# Shaping a minibinder against archaeal pyruvate synthase

The starting design is a helical minibinder of 63 residues that finds no well-defined seat on its target, an archaeal pyruvate synthase or possibly one domain of it. All structures and binding effects here are computed, and none is measured at the bench.

Target: MLQEITWLGRGGQGGVTGTRLLASSALKEEIEAQSIVFFTAERRGSPVFAFNRVSDSKIKKHSYPSKTDVLMILDPVLLTEDQIQDHLKEGGTLIVNSENDEELRQFSNIAGKIARVDATQIAIELDLTVAGLYVTNTIMLGAFSKAMGYPKITSVETAIKERWPGKVGELNAKGARMGYEKTNIVYEENNAK

Starting binder: MKTKEELEKIFRKYFKKDLGVDDDDPKMKKAISLVRKAGSPSEAIFVQDNYFDIDFLKIYKNN

Backbone model:
């Protein structure tokens, strides 16, 4: 079964790195994975897209995804109906960095499942920063693990620590685990397909 | 693990060769400044990975 994932953030929020960590984590569990990088003339603050494909079998697709099965929104500013409509397949899973639940239920007209974590607050609590900006990509990867049930949070932690040995890896792994633990499923369609 | 000095050279080469970014460009100066401020090679990799959102594994392996 093939799933496509869009990571949507702003420049400098680590969406590309998030796709690489997701792929590395998935591969530890023998889940086939691609990280698909879309290089544009980006400026800090501009929307940045990056993608994964994951499957329990060999992946033959090589094109850029359009609408995907999962949409990850790293920045609350990008949480808009237009972005969701443009990038998430109808009935797909929306995973968002947001501080509250009530505004999110409005997106149930597109999303079949909505997961929320306040990744920014977790980054603040951990003082997880790059150049003075809070980093949420590893926390959101923890949210993905919770919402999707794969990769396991332990695989996510291991991939993070392998990427960045030492204190920075430990801090990011802690962030991912906190993201996993604090993610709420705020809407899930009773669809038992 | 590459040292911070080795990483600085790798990123400087990448920015010049692959992105056409001169040493005087603010983006180059920022990248080098962040590598130098990092407390370890691992922190330097983390900063480049996240601040510039680039494929560091590809850069690292090609050098």
């Amino acid at each position: 079964m093939l799933q496509e994932i869009t990571w949507l953030g702003r420049g400098g929020q680590g969406g590309v790195t998030g796709t690489r960590l997701l792929a590395s984590s998935a591969l530890k569990e023998e889940i086939e994975a691609q990280s698909i990088v879309f290089f544009t003339a980006e400026r800090r603050g501009s929307p940045v897209f990056a993608f994964n494909r994951v499957s329990d079998s060999k992946i033959k697709k090589h094109s850029y995804p359009s609408k995907t099965d999962v949409l990850m929104i790293l920045d609350p500013v990008l949480l808009t109906e237009d972005q969701i409509q443009d990038h998430l397949k109808e009935g797909g899973t929306l995973i968002v960095n947001s501080e509250n639940d009530e505004e999110l239920r409005q997106f149930s007209n597109i999303a079949g499942k909505i997961a929320r974590v306040d990744a920014t607050q977790i980054a603040i609590e951990l003082d997880l920063t790059v150049a003075g900006l809070y980093v949420t990509n590893t926390i959101m990867l923890g949210a993905f693990s919770k919402a999707m049930g794969y990769p396991k949070i332990t695989s996510v932690e291991t991939a993070i620590k392998e990427r960045w040995p030492g204190k920075v890896g430990e801090l990011n792994a802690k962030g991912a685990r906190m993201g996993y633990e604090k993610t709420n499923i705020v809407y899930e369609e009773n669809n038992a397909k | 693990m590459k040292t911070k000095e080795e990483l600085e050279k790798i990123f400087r080469k990448y920015f010049k060769k692959d992105l056409g970014v001169d040493d005087d460009d603010p983006k180059m100066k920022k990248a080098i400044s962040l590598v130098r401020k990092a407390g370890s090679p691992s922190e330097a990799i983390f900063v480049q990975d996240n601040y510039f959102d680039i494929d560091f594994l590809k850069i690292y392996k090609n050098n």

Replacements are always in the binder, and each variant is compared with its parent, the best design up to that point.

## F to W at 46, D to E at 49

Under F to W at position 46 and D to E at position 49, predicted binding is better, and a defined pose appears. From helix 3, W46 nestles among target L128, T129, V130, V135, W164, V168 and N172, a largely hydrophobic patch suited to a broad indole. Binder E49 forms a salt bridge with target R163 and a hydrogen bond to W164. The larger ring and longer acid may both help, and both are carried forward.

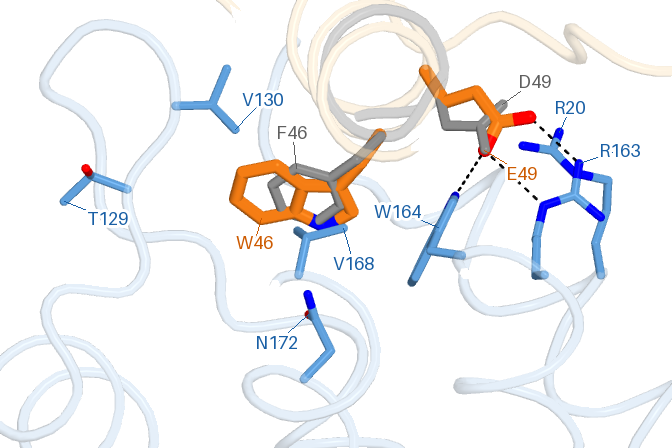
Replacements F to W at 46 and D to E at 49 (old side chains gray, new orange), with target V130, R163, W164 and V168 in blue. Here and below, any dashes link polar atoms that lie close in one sampled model; the discussion ignores those that don't recur across predictions.

## T to S at 3, Q to L at 48, L to I at 57

The model says that T to S at position 3, Q to L at position 48 and L to I at position 57 strengthen the interface. Positions 3 and 48 make no lasting target contact before or after. In helix 4, I57 rests against target R163, which L57 only grazes, so the different branching may fit better. This variant becomes the parent.

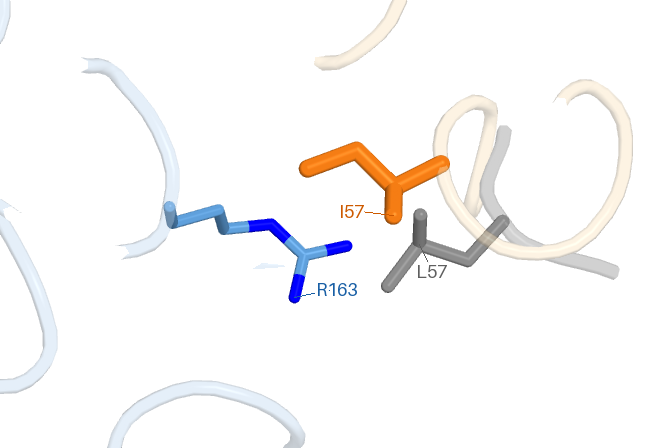
L to I at 57, beside target R163.

## L to E at 19, I to V at 54

The variant with L to E at position 19 and I to V at position 54 is predicted to bind more tightly than its parent. Position 19, in helix 1, stays out of the interface, while loop position 54 trades a glancing contact with target T17 for one with R20. These contacts do not explain the gain. Both replacements are kept.

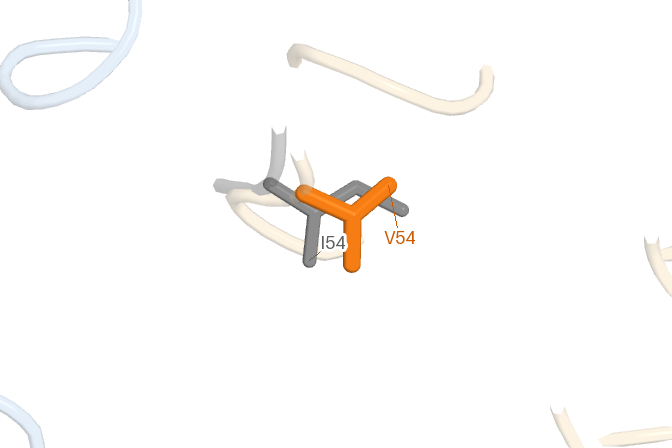
I to V at 54, with no target residue near enough to draw.

## E to F at 49, D to E at 55

With E to F at position 49 and D to E at position 55, the modelled complex seems far more loosely bound and loses its defined pose. In the parent, E49 pairs with target R163, and binder D55 with target R20 and R163. Phenylalanine cannot make a salt bridge, and the longer acid at 55 may misplace its charge. The parent stays.

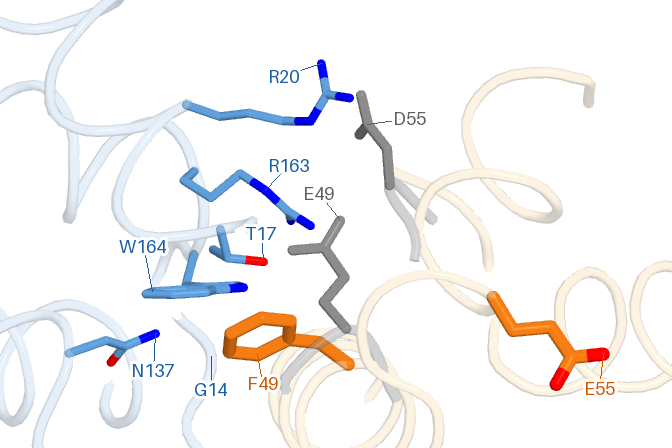
E to F at 49 and D to E at 55, near target R20, R163 and W164.

## I to A at 45, Y to F at 51, V to I at 54

The interface after I to A at position 45, Y to F at position 51 and V to I at position 54 is predicted to be much less stable. Binder A45 scarcely reaches target W164, against which I45 packs, and binder M1 leaves target P165. Binder F51 retains the packing against target R44, V130 and A131, and both it and I54 gain backbone hydrogen bonds. Lost bulk at 45 is therefore my first suspect.

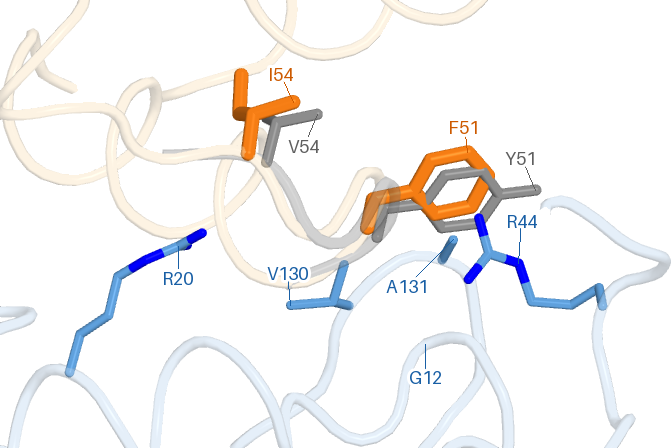
Y to F at 51 and V to I at 54, with target R20, R44, V130 and A131.

## E to D at 49, N to E at 50, V to T at 54

Under E to D at position 49, N to E at position 50 and V to T at position 54, predicted binding is essentially unaffected. Binder D49 still engages target R163 and W164. Binder E50 preserves the hydrogen bond to target N137 and lies against V130 and V135. New backbone hydrogen bonds from binder positions 49, 53 and 54 bring no net gain, so the parent is retained.

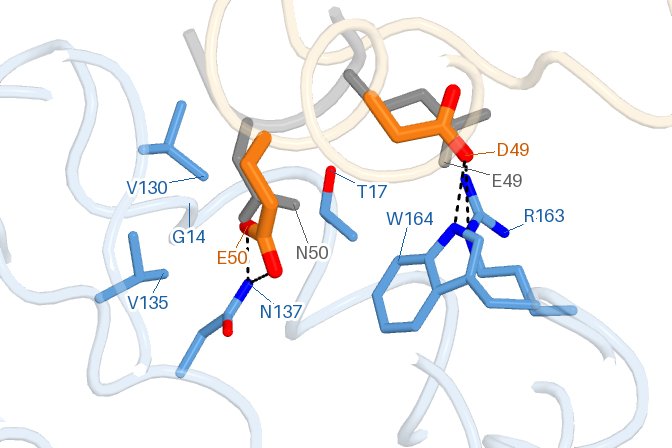
N to E at 50 and E to D at 49, with target N137, R163 and W164.

## I to L at 45, E to P at 49, D to E at 53

According to the model, I to L at position 45, E to P at position 49 and D to E at position 53 greatly weaken the interface, leaving no reliable pose. Proline removes the carboxylate that holds target R163 and W164, and probably distorts helix 3. The other replacements may disturb packing against target W164 and V16.

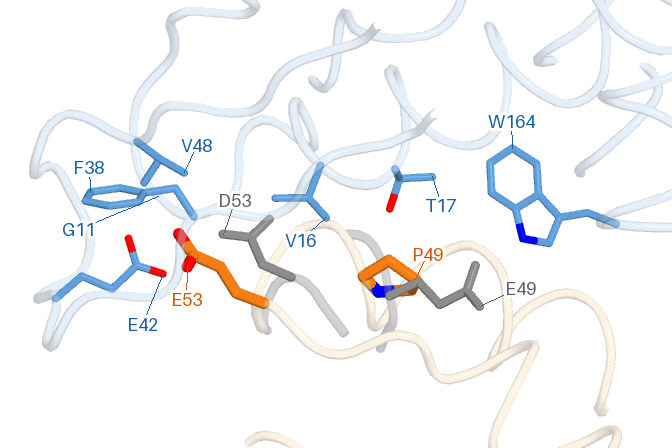
E to P at 49 and D to E at 53, laid onto the parent's pose near target V16, T17 and W164.

## K to R at 30, I to Q at 45

A binder carrying K to R at position 30 and I to Q at position 45 is expected to be looser than the parent. Either basic residue at 30 merely brushes target A131. Binder Q45 only skims target R163 and W164, suggesting that a polar amide substitutes poorly for isoleucine against the indole. Added packing elsewhere, against target A131 and V135, does not compensate.

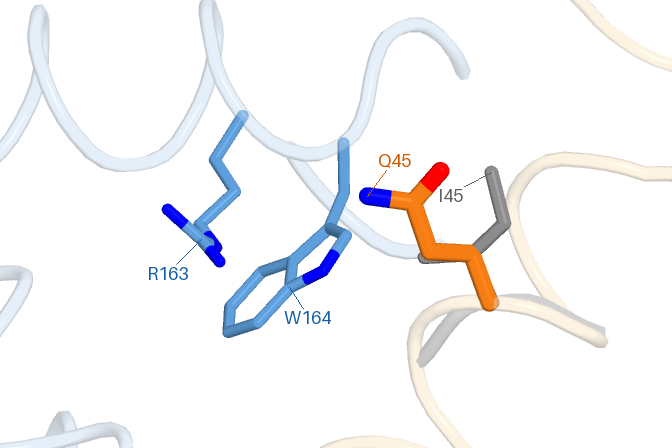
I to Q at 45, beside target R163 and W164.

## I to L at 45, Y to N at 51

With I to L at position 45 and Y to N at position 51, the computed complex seems much more loosely bound. Leucine, though just as large, hardly meets target W164. Asparagine gives up the tyrosine's broad contact with target R44, V130 and A131 for a light touch on V130. Both losses probably matter.

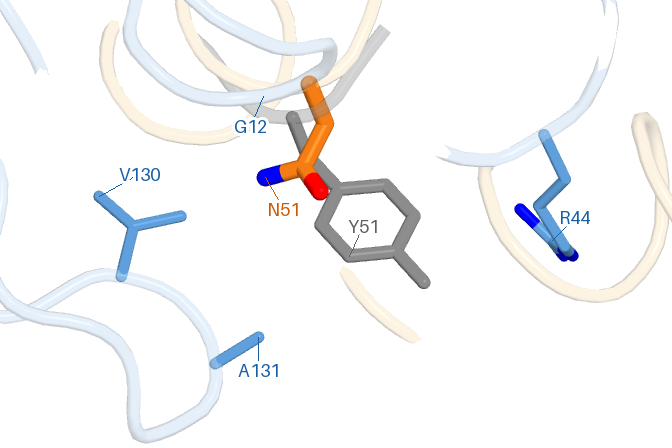
Y to N at 51, with target R44, V130 and A131.

## E to D at 43, Y to F at 51, D to R at 53

After E to D at position 43, Y to F at position 51 and D to R at position 53, the predicted interface is far less stable and the pose uncertain. In the parent, E43 lies against target V168 and D53 against target V16. A bulky cation at 53 may suit this arginine-rich site poorly, although the shorter acid or missing hydroxyl could contribute.

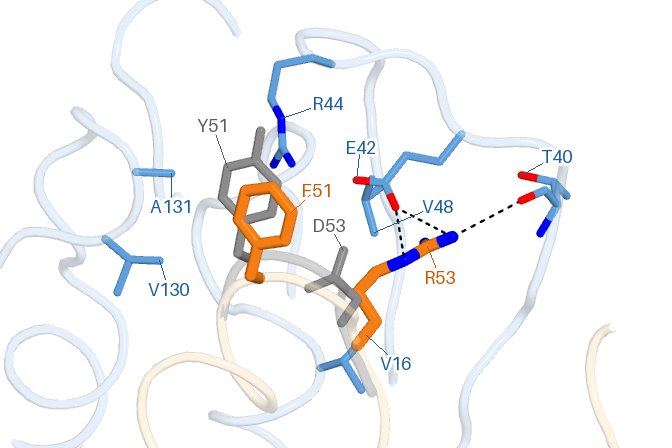
D to R at 53 and Y to F at 51, near target V16, R44 and V130.

## K to R at 30, E to Q at 49, D to E at 53

Under K to R at position 30, E to Q at position 49 and D to E at position 53, computed binding is far worse, with no settled pose. Glutamine has glutamate's length but lacks the charge for target R163. That is an attractive explanation, but the longer acid at 53 could also crowd target V16.

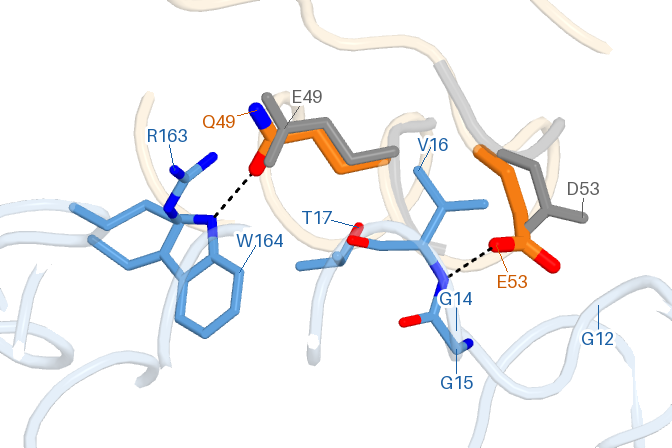
D to E at 53 and E to Q at 49, with target V16, T17, R163 and W164.

## L to G at 34, Y to L at 51, D to E at 55

The model finds that L to G at position 34, Y to L at position 51 and D to E at position 55 severely weaken the interface. The binder no longer docks in a definite way. Glycine may loosen helix 2, leucine lacks the ring that covers target V130 and A131, and glutamate may fit poorly between target R20 and R163. Their effects cannot be separated.

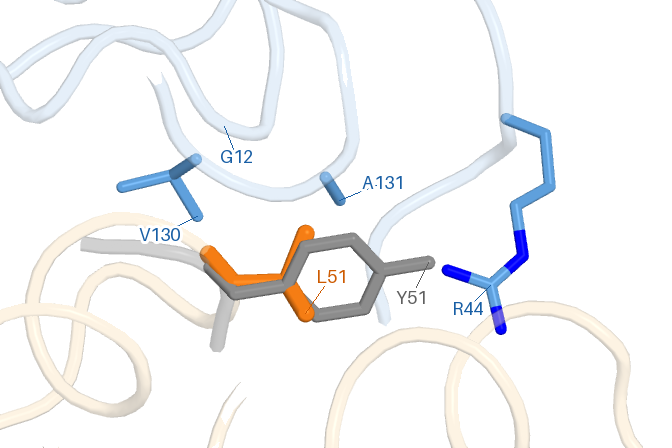
Y to L at 51, with target R44, V130 and A131.

## E to Q at 43, E to D at 49

E to Q at position 43 and E to D at position 49 give a binder predicted to be far looser than the parent. Binder Q43 retains little contact with target V168. Binder D49 still reaches target R163 and W164, but binder D55 loses its salt bridge to target R20. Since D49 is tolerated alongside E50 and T54, either Q43 is costly or the shorter acid depends on its neighbours.

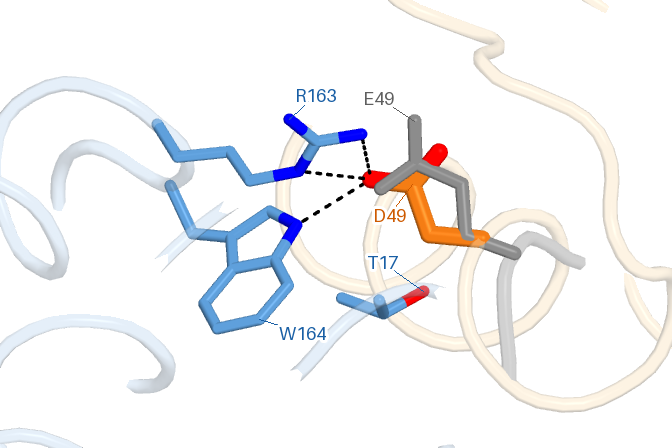
E to D at 49, beside target T17, R163 and W164.

## V to F at 47, F to Y at 56

With V to F at position 47 and F to Y at position 56, the modelled complex seems more tightly bound. Binder F47 offers target V130 a larger surface than valine does, and Y56 picks up a faint contact with target R163. Elsewhere, binder L34 and W46 gain packing against target V130 and V135 respectively, and binder D53 hydrogen-bonds to the backbone of target T17. The whole face appears to settle more closely, and this becomes the parent.

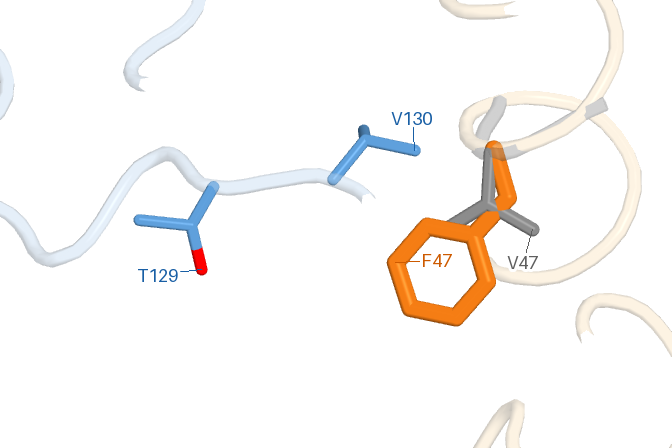
V to F at 47, beside target T129 and V130.

## F to L at 47, E to D at 49

The interface after F to L at position 47 and E to D at position 49 is expected to be much less stable. Both positions keep their partners, yet binder L34, W46 and D53 lose contacts with target V130, V135 and T17 respectively. Perhaps the smaller side chains reach those partners only by shifting the binder.

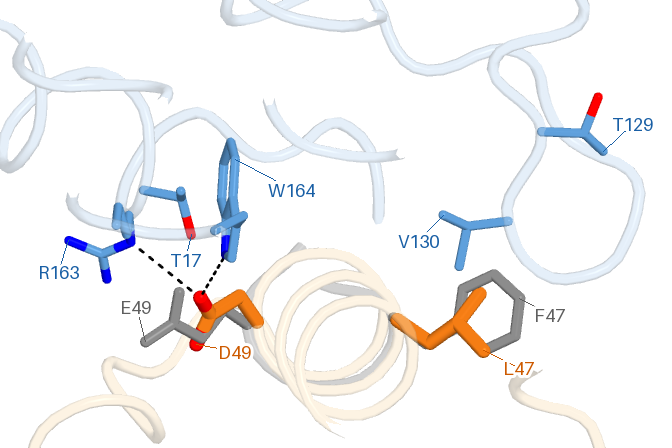
E to D at 49 and F to L at 47, with target T17, V130, R163 and W164.

## V to L at 21, S to A at 42, Y to E at 60

Under V to L at position 21, S to A at position 42 and Y to E at position 60, predicted binding is about the same. Positions 21 and 60 have no consistent target partner. Alanine loses serine's hydrogen bond to the backbone of target P165 but packs against both W164 and P165. Binder D53 likewise trades hydrogen bonds with target T17 for contact with target F39. These exchanges may cancel, and the parent stays.

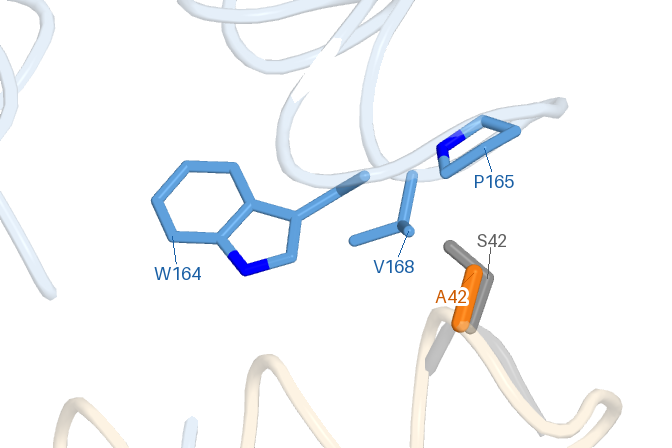
S to A at 42, with target W164, P165 and V168.

## Y to D at 51, D to Q at 55

In the model, Y to D at position 51 and D to Q at position 55 sharply weaken the interface, and no clear pose survives. Aspartate puts a charge where the ring meets nonpolar target V130 and A131, while glutamine removes the charge paired with target R20 and R163. Either mismatch could account for the loss.

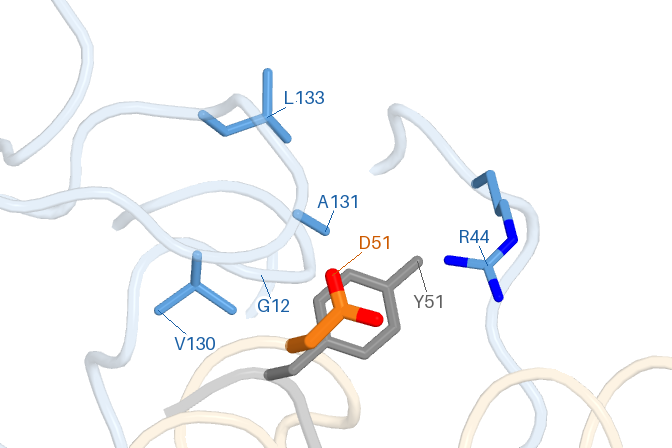
Y to D at 51, near target R44, V130, A131 and L133.

## S to A at 42, F to L at 47

The variant with S to A at position 42 and F to L at position 47 is predicted to be looser than the parent. Binder L47 still meets target V130, but binder L34 and W46 again lose their packing against target V130 and V135, and binder D53 its bond to the target T17 backbone. As A42 is tolerated in other company, losing the ring at 47 is the likelier cause.

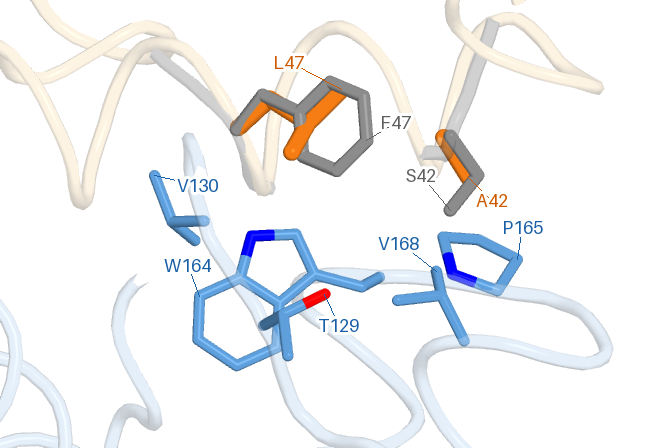
S to A at 42 and F to L at 47, with target V130, W164 and P165.

## The resulting design

The best design is the variant that introduces F47 and Y56, and it inherits S3, E19, W46, L48, E49, V54 and I57. It has a well-defined pose and is predicted to bind far better than the start.

Final binder: MKSKEELEKIFRKYFKKDEGVDDDDPKMKKAISLVRKAGSPSEAIWFLENYFDVDYIKIYKNN

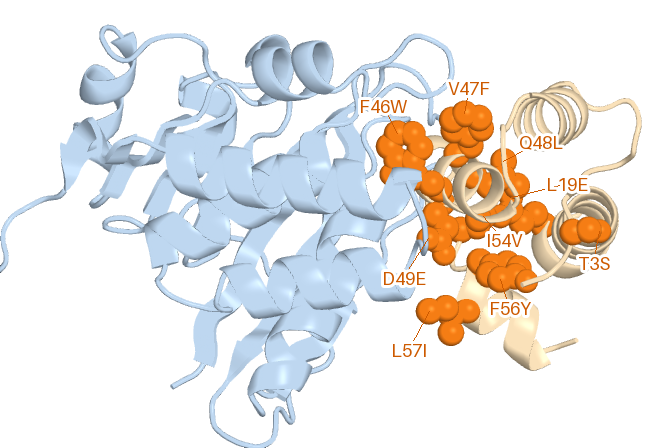
The whole final complex, with the target pale blue, the binder pale orange and side chains that differ from the start as orange spheres.

## What this target wants

The predictions favor an aromatic face on binder helix 3: W46 in the patch lined by target V130, V135, W164 and V168, F47 against target V130, and Y51 over target V130 and A131. Binder L34 supports this packing, while S42 and N50 hydrogen-bond to target P165 and N137 and seem more tolerant of change.

Beside that face, they favor acids of particular lengths: glutamate at 49 for target R163 and W164, aspartate at 53 for target V16 and T17, and aspartate at 55 for target R20 and R163.

They disfavor neutralizing these acids, lengthening those at 53 and 55, removing the rings at 47 and 51, or replacing the branched, nonpolar I45. Shortening E49 is risky too. Because every variant combines replacements, these preferences are inferred, but together they point to aromatic bulk on the target's hydrophobic patch and well-placed carboxylates at its arginines.